# Substitutions in a minibinder against a Sphingomonas DUF2493 protein

The target was a DUF2493 domain-containing protein from Sphingomonas.

Target sequence: MRVLVTGGRYFNLVDEVHRVLSRVHQKHGIEELGEGWATGADELCRLWALAHGIPVASYEANWKTFGGRAGIMRNASMLRAFKPDLAIAFPGGDGTRDMRYRLREARVPTMVGRFTDTSETALAWDLWRPGH

Starting binder sequence: MIPVYKNKKDQRAAIKYVILNLEHQLKNGNYDQELISELAIIVAGVSAYLGKKFKRYSKNPDEKSVKELKKEAKKLLKET

Here is the predicted structure of the unmutated complex.
Amino acid sequence: MRVLVTGGRYFNLVDEVHRVLSRVHQKHGIEELGEGWATGADELCRLWALAHGIPVASYEANWKTFGGRAGIMRNASMLRAFKPDLAIAFPGGDGTRDMRYRLREARVPTMVGRFTDTSETALAWDLWRPGH
Amino acid sequence: MIPVYKNKKDQRAAIKYVILNLEHQLKNGNYDQELISELAIIVAGVSAYLGKKFKRYSKNPDEKSVKELKKEAKKLLKET
Repeated sequence: MRVLVTGGRYFNLVDEVHRVLSRVHQKHGIEELGEGWATGADELCRLWALAHGIPVASYEANWKTFGGRAGIMRNASMLRAFKPDLAIAFPGGDGTRDMRYRLREARVPTMVGRFTDTSETALAWDLWRPGH
Repeated sequence: MIPVYKNKKDQRAAIKYVILNLEHQLKNGNYDQELISELAIIVAGVSAYLGKKFKRYSKNPDEKSVKELKKEAKKLLKET
């Protein structure tokens, strides 16, 4: 299973990254992990994959060339090139919202993490699937 | 079960992952036995000695033992 990850640059729930990726890997087998070379969710997931001997495809935004648009341009090219079977979206900002929109338009099944109401120390997960 | 890392970059990434997990446990005061046992397997791919120490400490983890495991992992990172 080709798994794409997205999430905030300040996302820091290391235990939640470990839990969700390990559960997906145990159930389905992760063959390759795709991530956007950002801090936060991308970095944690990349480190998890490398620590488990899973190949990583990294898609760095070209901030120097494209400035503020680099993140959304990278999201488009990453989704097109990586061709994920499943996506995992951690909490994040505008870049994460853009990628979630693109994943929905591309009909990629997506696990969406959201903070619980109490403290931003744990996640609840919803699976979005394109029609049956 | 014990990973074989291709190069020093991947070894360093694995050690960084272990350190991040231990730091998170220390911050939360939640010393997860099962997680530390899984980290022992990851560390064993870089240092068999430290992997065994992680496994031993995973049986009864506390703040002191997790602080020691973090210290040893940071030393291993500098040497790798």

Nothing reported here was measured; every structure and outcome is a computed prediction.

Trial 1. Binder asparagine 21 to serine, in helix 1, was evaluated against the starting design, and the binding prediction was strongly unfavorable. Asn21 had rested against target Val14, which serine scarcely reached, suggesting that the shorter side chain left this hydrophobic residue poorly covered. The starting design remained the incumbent, the best design so far.

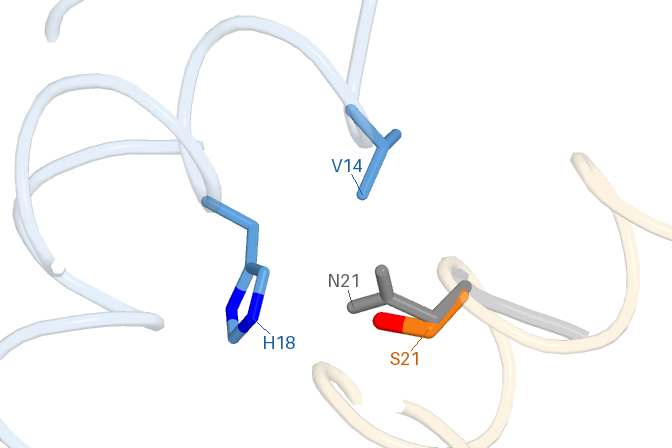
Asparagine 21 to serine near target Val14 and His18, with the old side chain gray, the new one orange and target residues blue. Here and below, any dashes link polar atoms that lie close in one sampled model; some don't hold up in repeat predictions, and the text doesn't count them.

Trial 2. Tyrosine 5 to leucine, in a loop, with alanine 13 to valine, in helix 1, was a predicted loss for binding. Leu5 gave up the tyrosine's packing and backbone hydrogen bond with target Ala51, while Val13 still met target Leu50. Elsewhere, contacts were both gained and lost. The detached loop residue was a plausible cause, although neither substitution was isolated. Both were discarded.

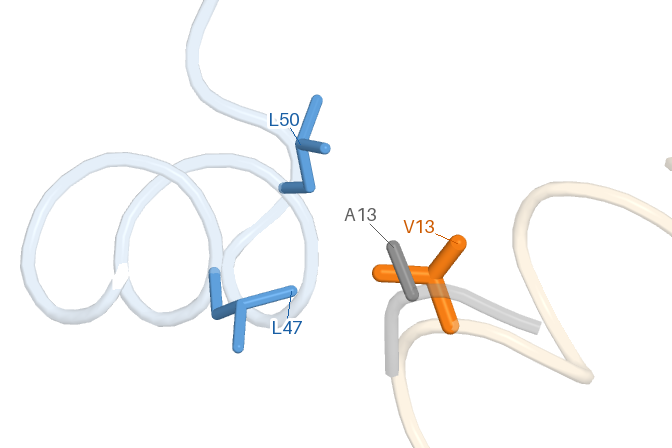
Alanine 13 to valine near target Leu47 and Leu50.

Trial 3. Changing tyrosine 17 to histidine and histidine 24 to valine, both in helix 1, seemed to hurt predicted binding severely. His17 still lay against target Leu47, Trp48 and Ala51 but lost the hydrogen bond to His18 and the contact with His52. Val24 lost target Leu13 and, being nonpolar, the hydrogen bond to Asp15. Either set of losses could have contributed, and the incumbent stood.

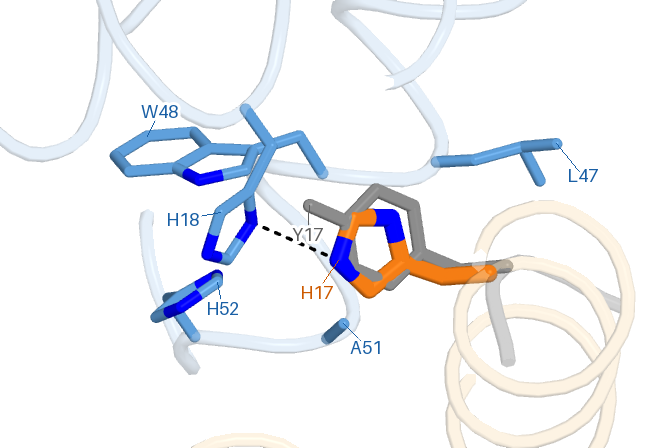
Tyrosine 17 to histidine among target His18, Leu47, Trp48, Ala51 and His52.

Trial 4. Glutamate 38 to aspartate, in helix 2, received a favorable binding prediction. Asp38 kept the hydrogen bond to target His18 and also packed against it, probably because a carboxylate on a shorter tether fitted more snugly. Elsewhere, binder Asp32 gained a salt bridge with target Arg19 and binder Leu35 reached target Asp15, while binder Tyr17 lost target His52. This variant became the incumbent.

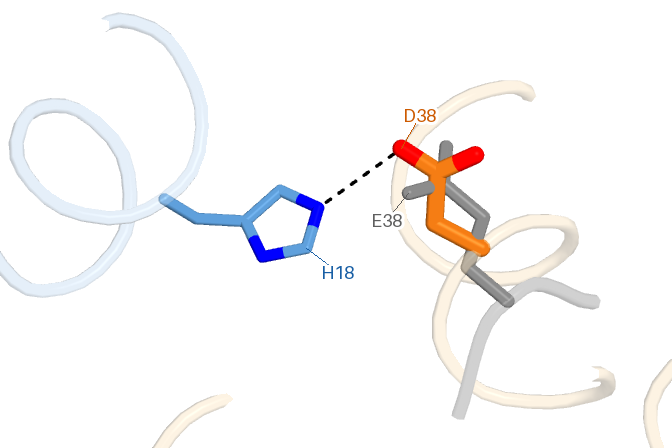
Glutamate 38 to aspartate beside target His18.

Trial 5. Leucine 20 to methionine, in helix 1, was a loss for modelled binding. Leucine had only grazed target Val14, Leu44 and Leu47, whereas methionine settled against this hydrophobic patch. The closer contact did not explain the result, and Leu20 was retained.

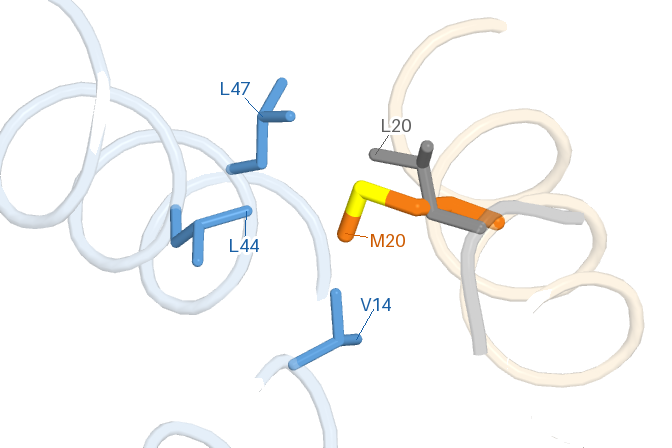
Leucine 20 to methionine near target Val14, Leu44 and Leu47.

Trial 6. The change of leucine 35 to isoleucine, in helix 2, seemed to help predicted binding. Both isomers lay against target Asp15 and His18, so the contacts offered no explanation, though branching nearer the backbone may have improved the fit. Ile35 was carried forward with Asp38.

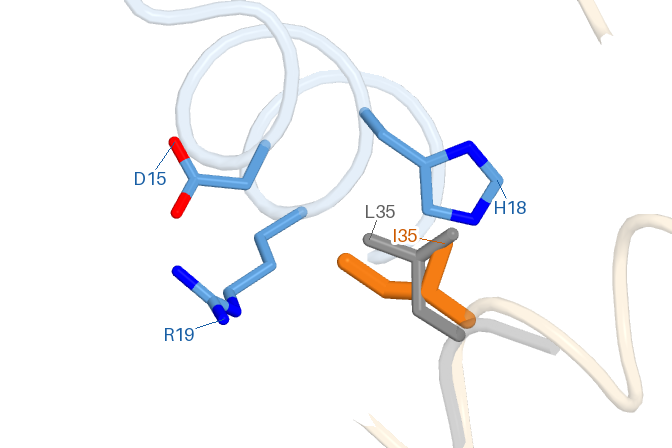
Leucine 35 to isoleucine near target Asp15, His18 and Arg19.

Trial 7. For aspartate 38 to threonine, the computed effect on binding was unfavorable. Threonine still touched target His18 but no longer hydrogen-bonded to it. Both glutamate and aspartate had made that bond, suggesting that a carboxylate suited this histidine better than a short, neutral hydroxyl side chain. Asp38 stayed.

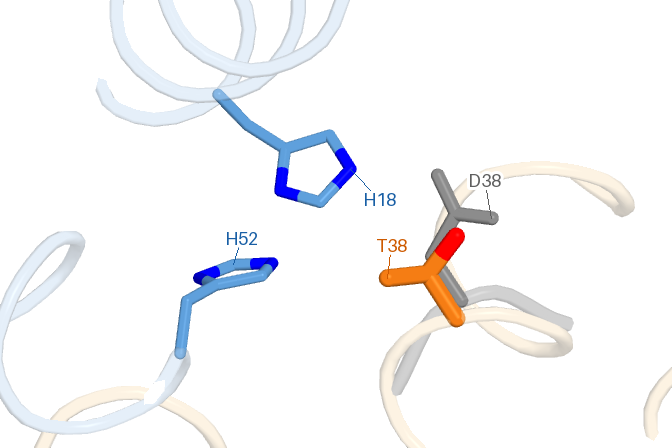
Aspartate 38 to threonine near target His18 and His52.

Trial 8. Leucine 20 to histidine with isoleucine 35 to histidine was a large predicted loss. His20 met target Val14, and His35 kept the contacts with target Asp15 and His18. Binder Asp38 gained a hydrogen bond to target His52, but binder His24 lost its bond to Asp15, and binder Ala13 and Asn21 came away from target Leu50 and Val14, respectively. Polar rings in place of aliphatic side chains may have unsettled helix 1. Neither was kept.

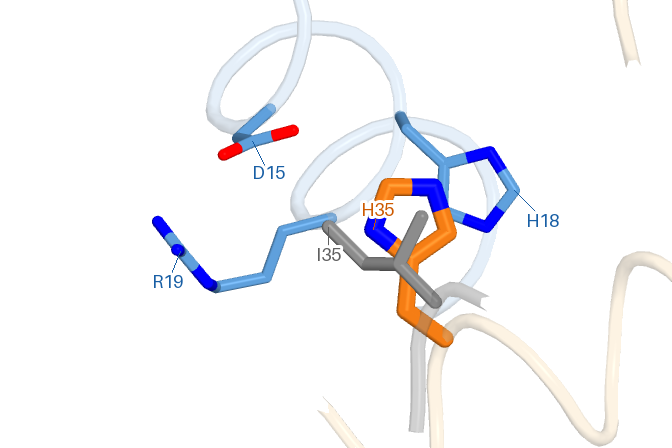
Isoleucine 35 to histidine near target Asp15, His18 and Arg19.

Trial 9. Changing aspartate 10 to glutamate and leucine 20 to valine, both in helix 1, seemed to do little to predicted binding. Asp10 had brushed target Leu50, while Glu10 found no lasting partner. Val20 traded leucine's faint contacts for packing against target Val14. The effects may have been small or offsetting, and the incumbent was unchanged.

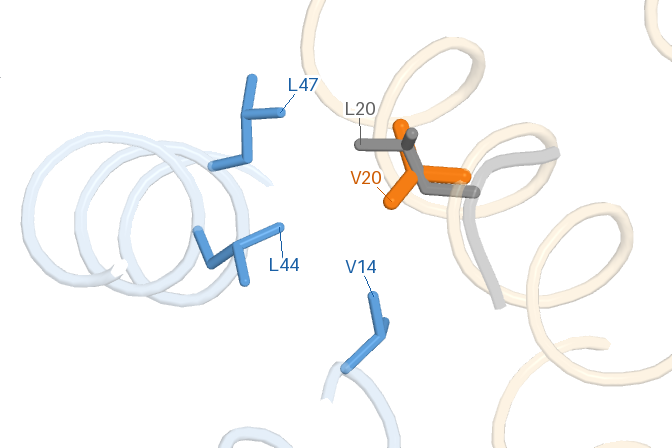
Leucine 20 to valine near target Val14, Leu44 and Leu47.

Trial 10. Alanine 13 to glycine was evaluated, and the binding prediction was neutral. Without the methyl group, packing against target Leu50 gave way to glancing contact with Leu47 and Leu50, which suggested that the methyl contributed little. Ala13 was retained.

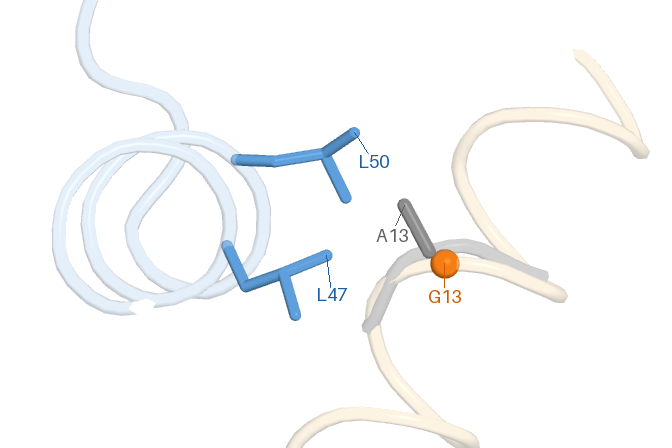
Alanine 13 to glycine near target Leu47 and Leu50.

Trial 11. Alanine 14 to tryptophan with tyrosine 17 to isoleucine, both in helix 1, was a large loss for predicted binding. Ala14 had sat against target Ala51, and Tyr17 had hydrogen-bonded to target His18 while covering Leu47, Trp48 and Ala51. The variant could not be placed reliably, so its contacts were unknown. Crowding by tryptophan and removal of the tyrosine were both possible causes. The pair was rejected.

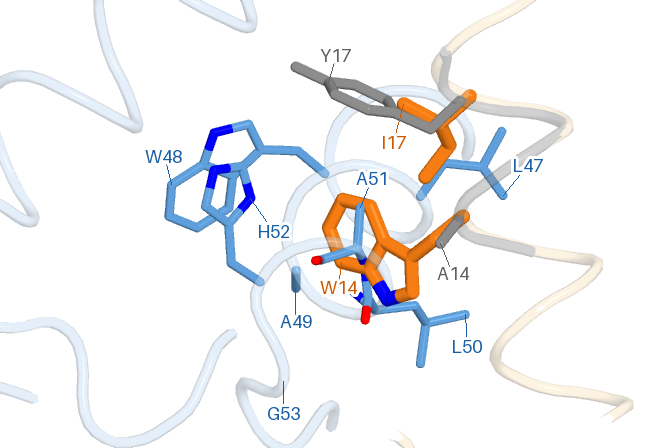
Alanine 14 to tryptophan and tyrosine 17 to isoleucine, overlaid on the earlier design's pose, near target Leu47 through Gly53.

Trial 12. Changing leucine 20 to isoleucine and histidine 24 to tyrosine seemed to help modelled binding. Ile20 packed against target Val14, which leucine had only skimmed. Tyr24 covered target Leu13, Val14 and Asp15 as histidine had, but without the hydrogen bond to Asp15. Better burial of Val14 may have outweighed that loss, though neither substitution could be credited alone. Both entered the incumbent.

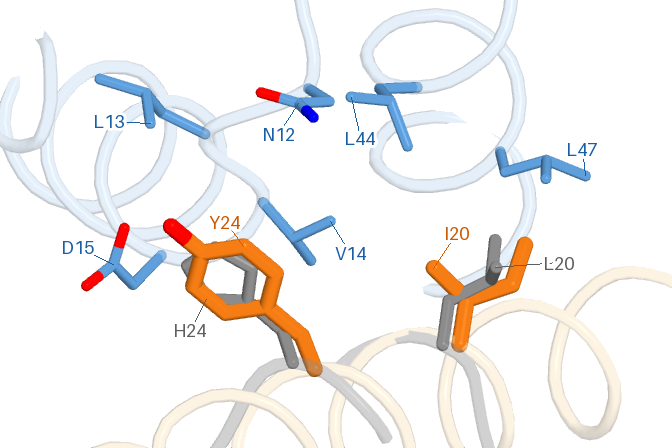
Leucine 20 to isoleucine and histidine 24 to tyrosine near target Leu13, Val14, Asp15, Leu44 and Leu47.

Trial 13. For tyrosine 17 to phenylalanine, the binding prediction was strongly unfavorable. The ring still lay against target Leu47, Trp48 and Ala51, but simple packing replaced the hydrogen bond to His18. Because only the hydroxyl had been removed, the result pointed to that bond as a major anchor. Tyr17 stayed.

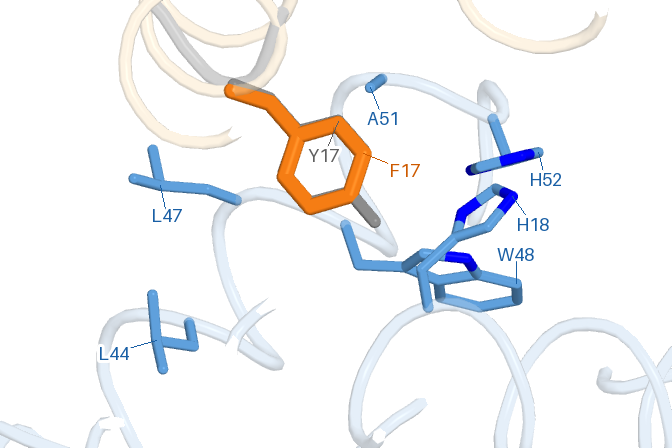
Tyrosine 17 to phenylalanine among target His18, Leu47, Trp48 and Ala51.

Trial 14. Aspartate 10 to glutamine was predicted to be binding-neutral. Where aspartate had made only marginal contact with target Leu50, the longer amide formed a hydrogen bond to its backbone. Such a bond may merely have replaced one to water. Asp10 was kept.

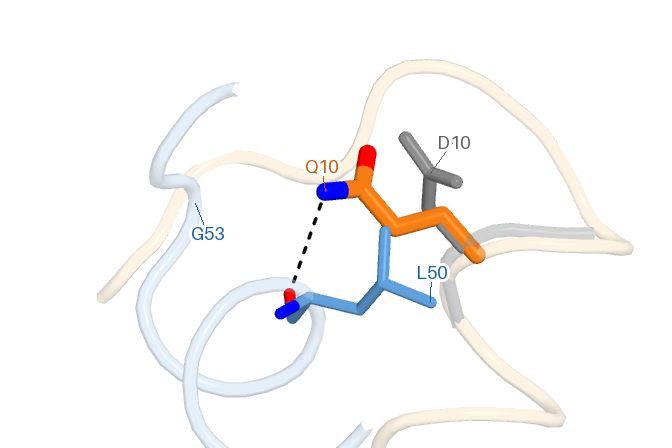
Aspartate 10 to glutamine near target Leu50 and Gly53.

Trial 15. Changing alanine 14 to threonine and tyrosine 24 to arginine seemed to hurt predicted binding. Thr14 still met target Ala51, and Arg24 kept the tyrosine's partners while adding a salt bridge to target Asp15. Binder Tyr17 gained packing with target Val14 and His18. However, binder Tyr5 lost its hold on Ala51, whose backbone bonded to binder Lys6 instead. That rearrangement may have outweighed the gains, but the cause was unresolved. The incumbent stood.

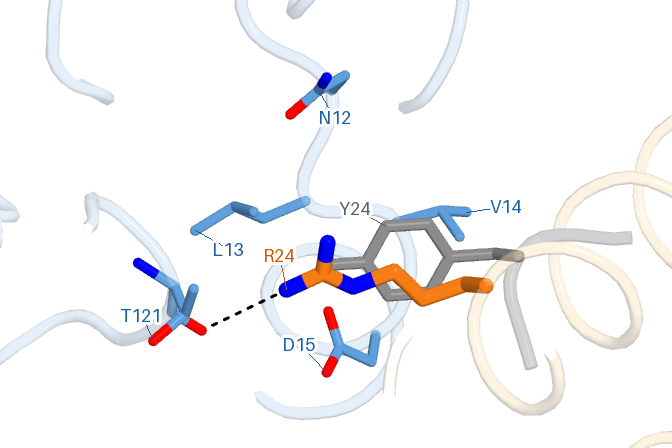
Tyrosine 24 to arginine near target Asn12, Leu13, Val14 and Asp15.

Trial 16. Lysine 16 to glutamine, in helix 1, received a neutral binding prediction. Lysine had no persistent target partner and glutamine only just reached target Leu47, consistent with a peripheral position where charge mattered little. The substitution was not adopted.

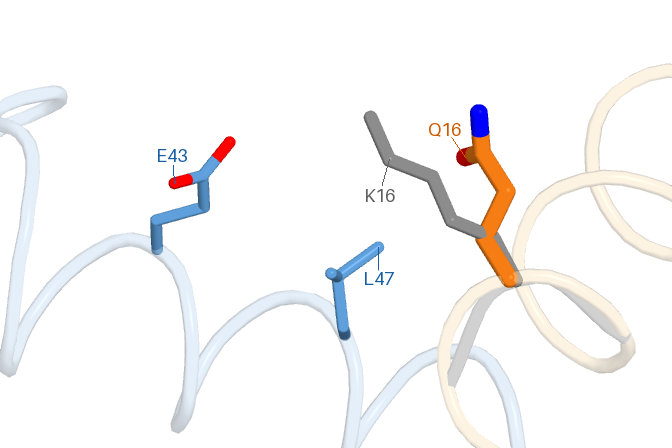
Lysine 16 to glutamine near target Glu43 and Leu47.

Trial 17. Tyrosine 5 to valine with asparagine 21 to glycine was a large loss for computed binding. Val5 lost both the packing and the backbone hydrogen bond at target Ala51, Gly21 hardly reached target Val14, and the binder shifted on the target. Both losses echoed trials 1 and 2, and glycine may also have loosened the helix, but the contributions could not be separated. Neither substitution was retained.

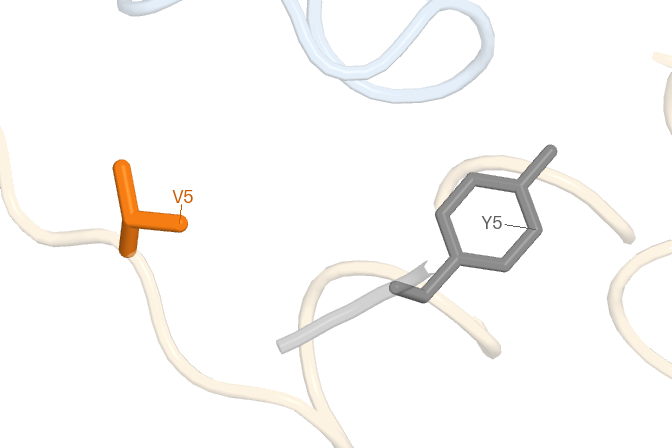
Tyrosine 5 to valine, with the old binder overlaid on the new pose and no target residue close enough to be drawn.

The best design was the incumbent from trial 12, carrying leucine 20 to isoleucine, histidine 24 to tyrosine, leucine 35 to isoleucine and glutamate 38 to aspartate. Its predicted binding was far better than that of the starting design, and its interface was modelled with confidence.

Final binder sequence: MIPVYKNKKDQRAAIKYVIINLEYQLKNGNYDQEIISDLAIIVAGVSAYLGKKFKRYSKNPDEKSVKELKKEAKKLLKET

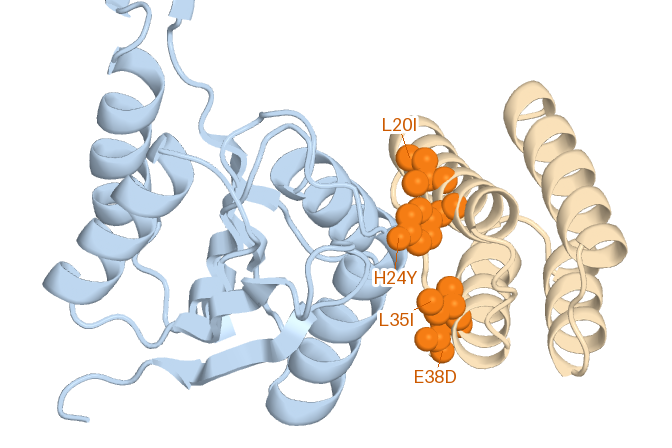
The final complex, with the target pale blue, the binder pale orange and side chains that differ from the start as orange spheres.

Overall, the predictions favored a binder that hydrogen-bonded to target His18 from both helices. This called for tyrosine at position 17, whose ring also covered target Leu47, Trp48 and Ala51, and a carboxylate at 38, preferably aspartate. Beside them, isoleucine was preferred to leucine at 35. Around target Val14, the predictions favored binder Asn21 and the pairing of Ile20 with Tyr24. The best design also held target Ala51 with Tyr5, Ala14 and Ile42, and target Arg19 with Asp32, although these binder residues were never varied alone. Positions 10 and 16 appeared tolerant, as did 13 toward glycine.

The predictions argued against removing the Tyr17 hydroxyl, shrinking Asn21, or placing methionine at 20 or threonine at 38. With less certainty, because they came in paired substitutions, they also disfavored aliphatic residues at 5, larger residues at 14, histidine at 20 and 35, and valine or arginine at 24. Added packing, hydrogen bonds or salt bridges did not reliably improve predicted binding; the gains came from modest changes in shape that left the bonds to target His18 intact.